User: The target is a DUF2490 domain-containing protein from Flavobacteriales.

Target sequence: MKSFKIFIIAFMCCSSMLFGQNTKENDLGAWYMYFYTTKIKNSAFSIQGDVQYRNFNTIGDLEQLLLRSAVTYSPKNTNVTLALGFANITTGVIGENDDTINENRIYQEGLLPQKVGERLYFTHRIRYEQRFIENQDFRTRIRYNMSLNVPLNKNKIEKNTLYAALYNEIFINGKKNIGNNRIVNVFDRNRFYVGLGYGITKKIRAQLGFMNQSTENAGKDQLQFSIHHSF

Starting minibinder: SEVEELKEELRRLYEEVKELAMDDNAPDEEFYKKLDELVKAMHKANEMGNPKLRRLMVELFRNSVFDLIEDVIESDQ

The two are predicted to dock like this:
């Protein structure tokens, strides 16, 4: 069966990159992530959030620790979800010292799911962030994320569903001058992700893939492993 | 160079494995044999740690996922 053989090719490509890469010069980043959502009983509100441990390489060297939480509102008469959230980010500086830079964020977000045909599950997300970064002026940023989930062995994501997962996200800075004679571009970065996911239980799915993060000056691939938990 | 030779080998092996996967008349044994050759070449590339080889392997992974999506969509007809 063609689908099974194509899946084996994809799985073997991914697994080959995970093992045997243990050199001093490992430039493949790695993000280990946990996402959660829980509905507030008898309401249109939920709590969601995530913890992300982002490494410069697959075996260590901490780049960022991200802690995020939000309250969401999902009105009955639309399929739009609105969120108000907060994040704390600790960013490591490459080198021999343990210096870090801290950032707090407040954000507003809109989420719109869009099913196309039998198995294409798009979600559009717009997020507006207020960023309070150590030793910088107040900053803002707009983000647009378009994601696509494609169940492969079923028509929807549930227990035992194998699915493909993709997203693209563009980041736009709200201003160029960020203080202390530093200038940033209006275009901040783009992320493009391709991966595979699996429904472990009715409430838990795992995802593994590769994300390219591109700025004007550089691009870097990141391995991404995530757990998505609804409870 | 060794890097460029392995890049060419990886692309060739990937296309050959894909062609066997798509060919209803190809014996399963030929598919798995060629797949083993691809996996061994990928392990060699991974051990070398070269960024160009890694970018190619990520590209090949992405292409295989796109092909998988295309195949399941076509099967819905």
């Amino acid at each position: 069966m063609k689908s099974f053989k194509i899946f084996i090719i994809a799985f073997m490509c991914c697994s080959s990159m995970l093992f045997g890469q243990n050199t001093k010069e490992n430039d493949l980043g790695a993000w280990y992530m946990y996402f959660y959502t829980t509905k507030i009983k008898n309401s249109a509100f939920s709590i969601q959030g995530d913890v992300q441990y982002r490494n410069f390489n697959t075996i260590g060297d901490l780049e960022q620790l991200l802690l995020r939480s939000a309250v969401t509102y999902s009105p009955k008469n639309t399929n739009v979800t609105l969120a108000l959230g907060f994040a704390n980010i600790t960013t490591g500086v490459i080198g021999e010292n343990d210096d870090t830079i801290n950032e707090n964020r407040i954000y507003q977000e809109g989420l719109l799911p869009q099913k196309v045909g039998e198995r294409l599950y798009f979600t559009h997300r717009i997020r507006y962030e207020q960023r309070f970064i150590e030793n910088q002026d107040f900053r803002t940023r707009i983000r647009y994320n378009m994601s696509l989930n494609v169940p492969l062995n079923k028509n929807k994501i549930e227990k035992n569903t194998l699915y493909a997962a993709l997203y693209n996200e563009i980041f736009i800075n709200g201003k160029k001058n960020i203080g202390n004679n530093r200038i940033v571009n209006v275009f901040d970065r783009n992320r493009f992700y391709v991966g595979l996911g699996y429904g472990i239980t009715k409430k838990i799915r795992a995802q593994l893939g590769f994300m390219n993060q591109s700025t004007e000056n550089a691009g870097k691939d990141q391995l991404q492993f995530s757990i998505h938990h609804s409870f | 160079s060794e890097v460029e030779e392995l890049k060419e080998e990886l692309r060739r092996l990937y296309e050959e494995v894909k062609e066997l996967a798509m060919d209803d008349n190809a014996p399963d044994e030929e598919f798995y044999k060629k797949l083993d050759e691809l996996v061994k070449a990928m392990h060699k590339a991974n051990e070398m740690g070269n960024p160009k080889l890694r970018r190619l392997m990520v590209e090949l992974f992405r292409n295989s996922v796109f092909d998988l999506i295309e195949d399941v969509i076509e099967s819905d007809q």

All structures and binding outcomes here are computed predictions, not laboratory measurements.

The first trial is V39K, in the binder's second helix, where valine rests against target M12. What happens?

Expert: It scores above the starting sequence and becomes the working design. Lysine keeps the M12 contact, while binder L38 and M42 join it there and binder L35 shifts to target I9. Lysine's long carbon stem may cover the methionine while leaving its charge in water, and the repacking nearby may contribute.

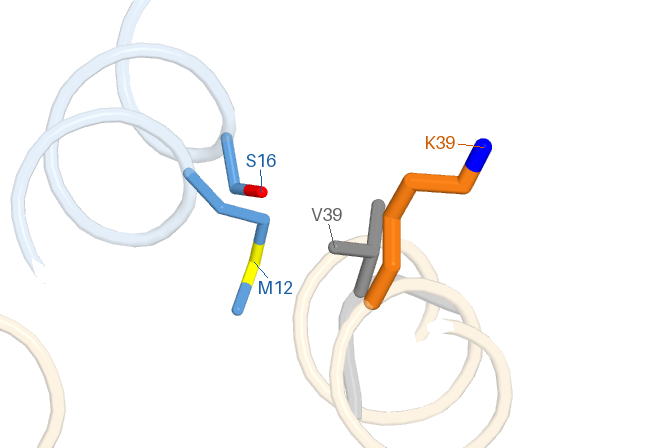
V39K beside target M12 and S16, with the old side chain gray, the new one orange and target residues blue. Each close-up shows one of several predicted models, with close polar atoms joined by dashes; the description keeps to bonds found in a majority of the models.

User: Binder L38 now lies against target M12 too. How does L38D fare?

Expert: It scores far below the working design, so leucine stays. The variant cannot be placed reliably on the target, leaving no new contacts to describe. A plausible cause is the cost of putting a short, charged side chain against a greasy methionine.

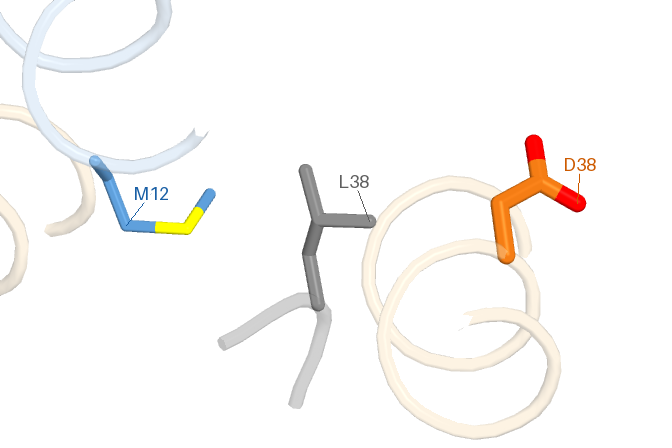
L38D near target M12, with the variant overlaid on the earlier design's pose.

User: What about K18W/L35M? In the binder's first helix, K18 only grazes target I9, while L35 sits against it.

Expert: The pair is expected to hurt and is dropped. Tryptophan meets target I6 and I9, and methionine reaches I8, I9 and M12. Among other shifts, binder Y14 loses I9 and binder F61 loses target C13. The bulky ring may displace existing packing, though neither swap is tested alone.

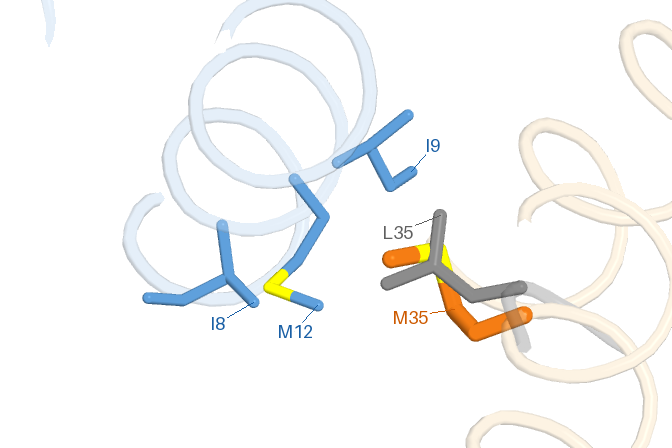
L35M with target I8, I9 and M12, the old binder superimposed on the new pose.

User: Binder M42 touches target M12 and C13. Binder N46 touches target M17 and hydrogen-bonds to the backbone of S16 and F19. What does M42R/N46D do?

Expert: It scores about level with the working design, which is retained. Arginine still touches target M12 and hydrogen-bonds to its backbone and to S15, while aspartate bonds to S16. The new polar contacts may roughly repay those given up.

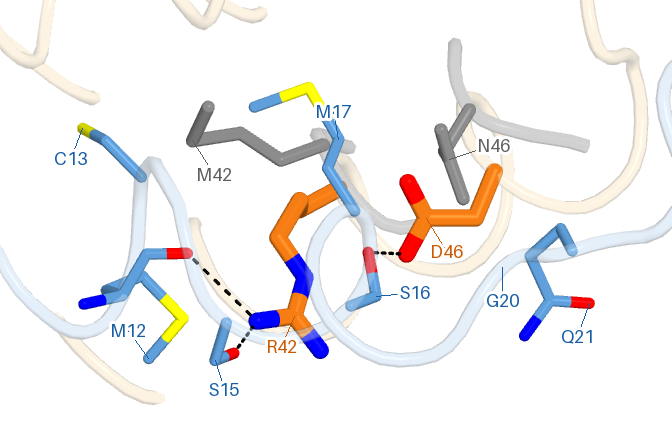
M42R/N46D among target M12, C13, S15, S16, M17, G20 and Q21.

User: Early in the binder's third helix, P51 brushes target D27. And P51A?

Expert: Little change is expected, and proline stays. Alanine's backbone hydrogen-bonds to target E25, and binder M42 gains target S16. Replacing proline frees a backbone NH, but a bond at the interface's edge may be worth little more than one to water.

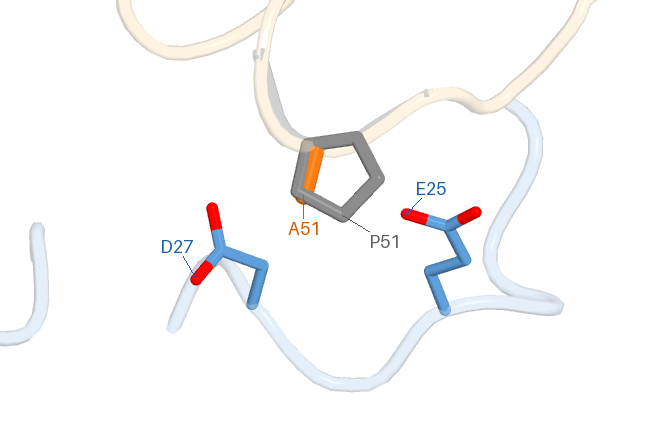
P51A alongside target E25 and D27.

User: How about K39V/F66I? Binder K39 leans on target M12, and F66, in the third helix, covers target strand residues L166, F192 and V194.

Expert: This trial scores below the working design and is set aside. Isoleucine finds no lasting partner. Valine still touches M12, but binder L38 and M42 leave it as L35 returns. Undoing the earlier favorable swap could account for the decline, so the lost aromatic contacts are not necessarily responsible.

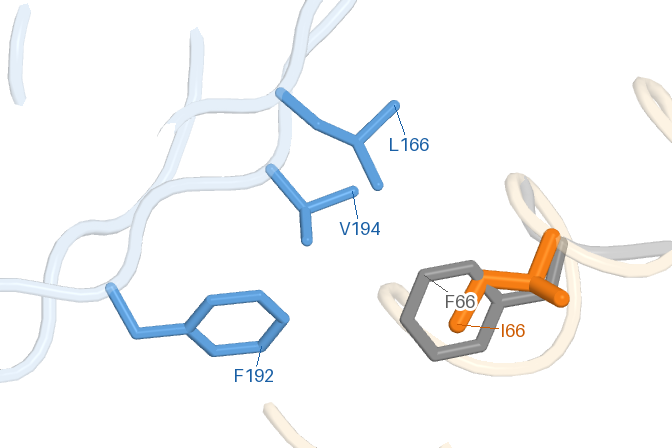
F66I facing target L166, F192 and V194.

User: Binder F31 lies against target K5 and I9. What comes of F31Y?

Expert: The two designs score much the same, so phenylalanine remains. Tyrosine preserves both contacts and adds a hydrogen bond to the K5 backbone. Elsewhere, binder Y32 loses target I8, and binder D71 loses its bond to the backbone of target S3. The ring common to both residues probably does most of the work.

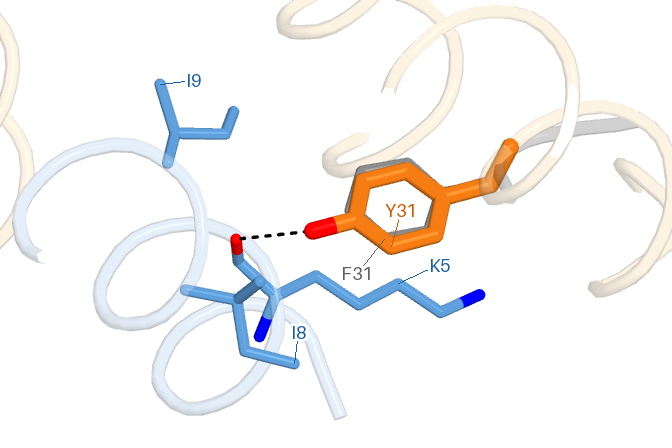
F31Y next to target K5, I8 and I9.

User: And L35F, where the binder's leucine contacts target I9?

Expert: It is expected neither to help nor to hurt, and is not carried forward. Phenylalanine spans target I8, I9 and M12. Other changes include a salt bridge from binder D71 to target K2 and the loss of binder L68's contact with target S3. The site seems to accept a larger hydrophobic side chain without rewarding it, which also hints that tryptophan is the costlier half of K18W/L35M.

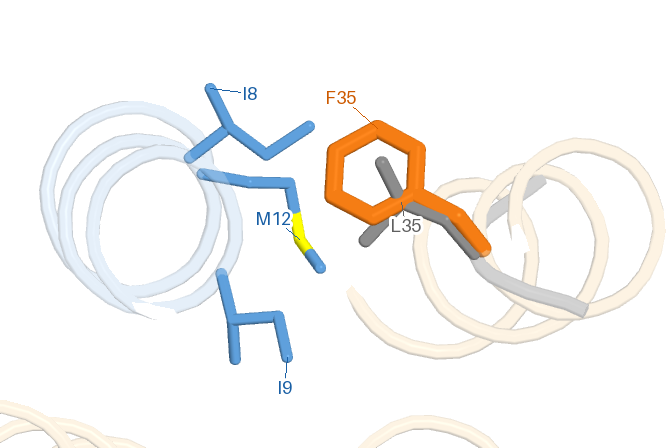
L35F beside target I8, I9 and M12.

User: Near the binder's C-terminus, I73 touches target L120. How does I73L compare?

Expert: It comes out about even, and the working design keeps isoleucine. Leucine holds on to target L120 and also reaches R119. With the same size and similar greasiness, the two side chains likely serve equally well here.

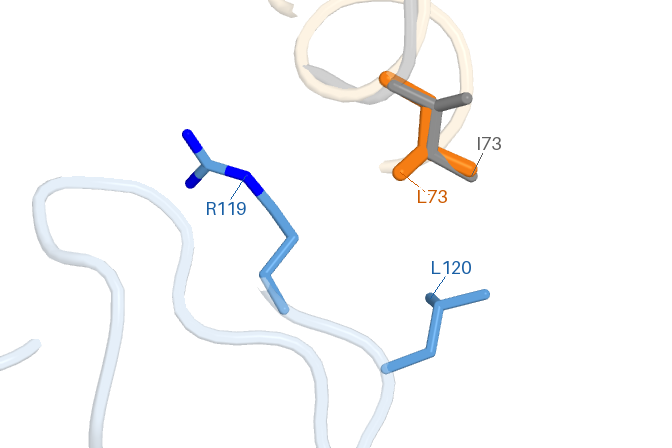
I73L with target R119 and L120.

User: What happens with F66L/D71E? Binder F66 covers target L166, F192 and V194, while binder D71 hydrogen-bonds to both the side chain and backbone of target S3.

Expert: Together they are expected to help, and both join V39K in the working design. Leucine only skims L166, and glutamate trades the hydrogen bonds for packing against target K2, S3 and I6. Binder M42 gains target S16, while binder F61 loses V194. Glutamate's longer reach may suit the start of the target helix, where negative charge is generally welcome. Still, the contacts do not clearly explain the gain, and neither swap can be credited alone.

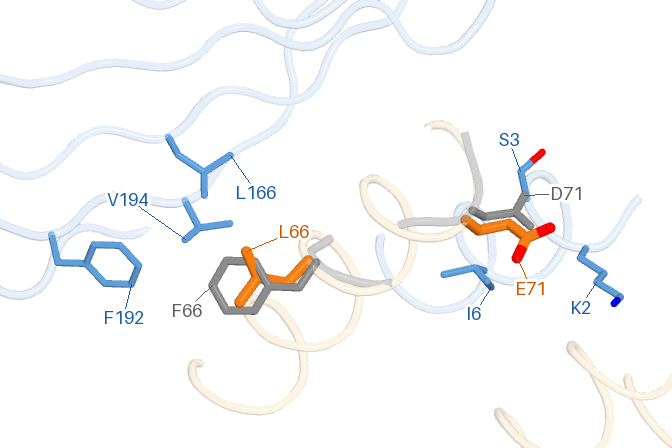
F66L/D71E with target K2, S3, I6, L166, F192 and V194.

User: From there, consider F31L/L66S. Binder F31 contacts target K5 and I9, and L66 has just that light touch on target L166.

Expert: The variant scores below the working design, so neither swap is kept. Leucine retains K5 but misses I9, and serine makes no consistent contact. Binder Y32 also loses target I8. Since tyrosine is tolerated at binder position 31, a ring may be needed to span K5 and I9, although a polar serine facing hydrophobic strands could also cost something.

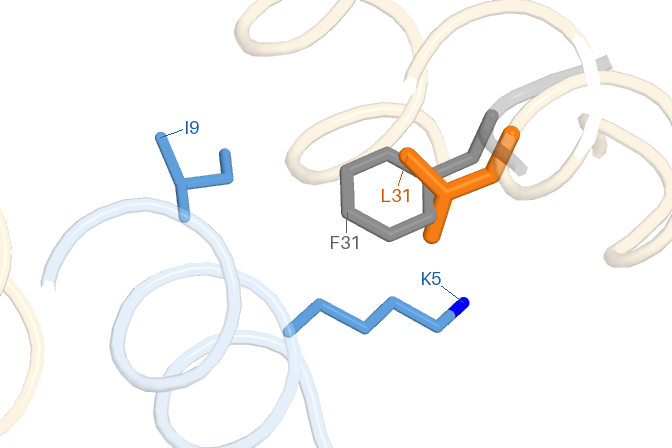
F31L near target K5 and I9.

User: Binder L68 nestles among target S3, I6, F7 and L152. What is predicted for L68S?

Expert: That swap is expected to hurt, and leucine stays. Serine reaches only I6 and L152, and binder E71 loses I6 as well. Leucine probably fills a greasy gap between the target's helix and the L152 loop that a small polar group leaves partly empty.

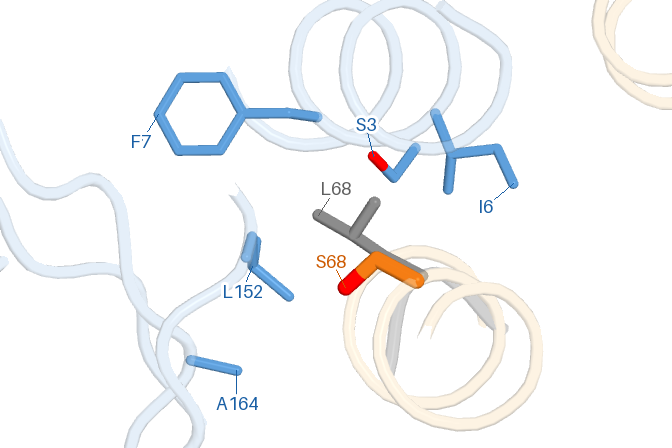
L68S amid target S3, I6, F7, L152 and A164.

User: And I69N/D76S? Binder I69 sits on target V150 and A164, and binder D76 forms a salt bridge with target R119.

Expert: It scores far below the working design and is discarded. No dependable bound arrangement emerges, so the new contacts are unknown. Asparagine would bring an amide to a hydrophobic patch, and serine would remove a charge pair. Either or both could explain the large drop.

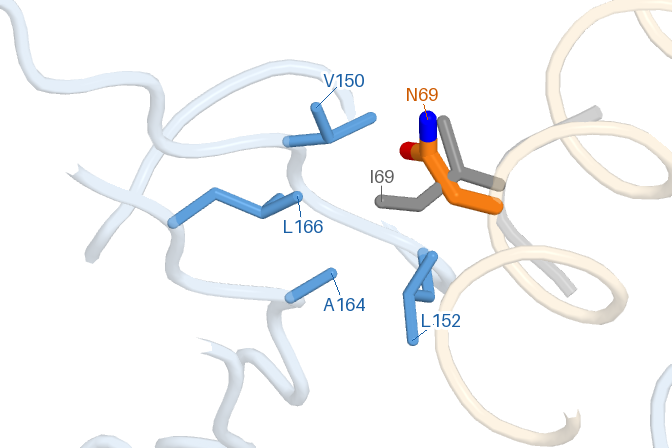
I69N with target V150, L152, A164 and L166.

User: Binder R54 lies along target D27 and L28, making a salt bridge with D27. How does R54E do?

Expert: Reversing the charge is expected to hurt, so arginine remains. Glutamate keeps L28 but loses D27, salt bridge included. The likely reason is that an attraction gives way to repulsion between two acids.

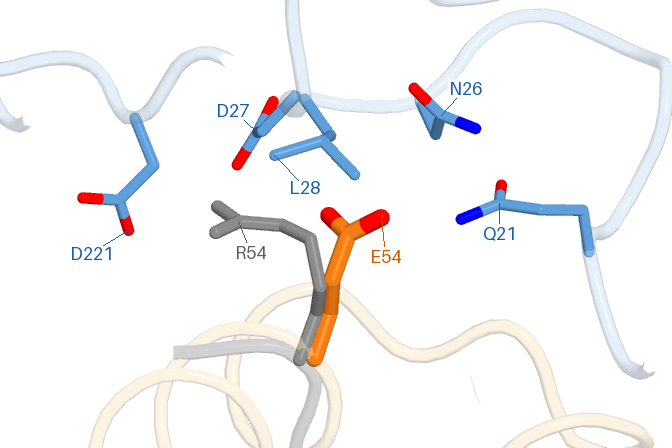
R54E among target Q21, N26, D27, L28 and D221.

User: What about K39R/L68E? Binder K39 touches target M12, and L68 contacts target S3, I6, F7 and L152.

Expert: The working design scores above this pair and stands. Arginine maintains the M12 contact. Glutamate hydrogen-bonds to S3 and still touches F7 and L152, but loses I6. A charge in this greasy site probably costs more than the bond returns, in line with L68S, though arginine's share cannot be separated.

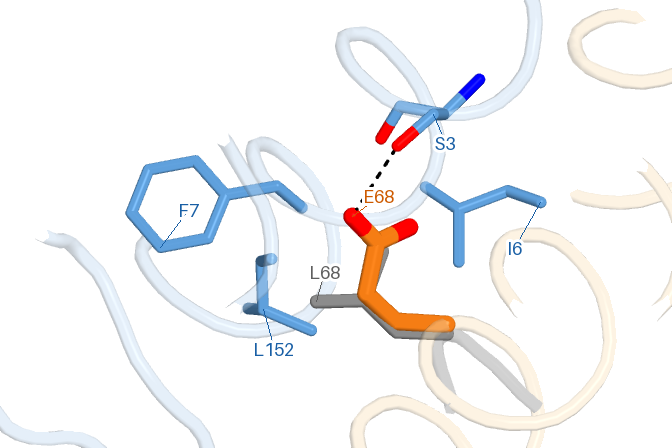
L68E beside target S3, I6, F7 and L152.

User: Which design is best overall?

Expert: The one carrying V39K/F66L/D71E, which scores above the start and has a confidently predicted interface.

Its sequence: SEVEELKEELRRLYEEVKELAMDDNAPDEEFYKKLDELKKAMHKANEMGNPKLRRLMVELFRNSVLDLIEEVIESDQ

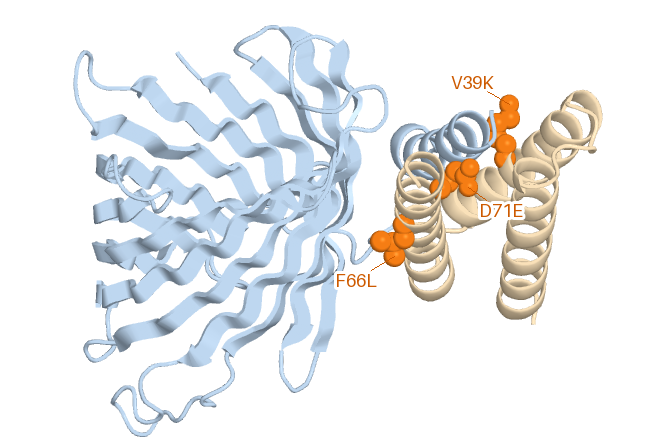
The whole final complex, with the target pale blue, the binder pale orange and the V39K/F66L/D71E side chains as orange spheres.

User: What does this target want from a binder?

Expert: The predictions favor hydrophobic cover for the target's N-terminal helix and neighboring strands, with complementary charges around it. The clearest evidence comes from single swaps: keep binder L38 against target M12, binder L68 among target I6, F7 and L152, and positive binder R54 beside target D27. At binder position 39, lysine is preferred to valine.

Paired swaps suggest, less firmly, an aromatic ring at binder position 31, a hydrophobic residue at 69 and an acid at 76 facing target R119. Binder L66 and E71 are favored together, so position 66 need not be aromatic. Binder F61 and V65 also lie on the target's strands in the model, though no trial varies them.

Avoid an acid at binder position 38 or 54 and a polar or charged side chain at 68. Extra contacts alone are not enough: tyrosine at binder position 31, phenylalanine at 35 and leucine at 73 each add some, yet leave predicted binding about where it is.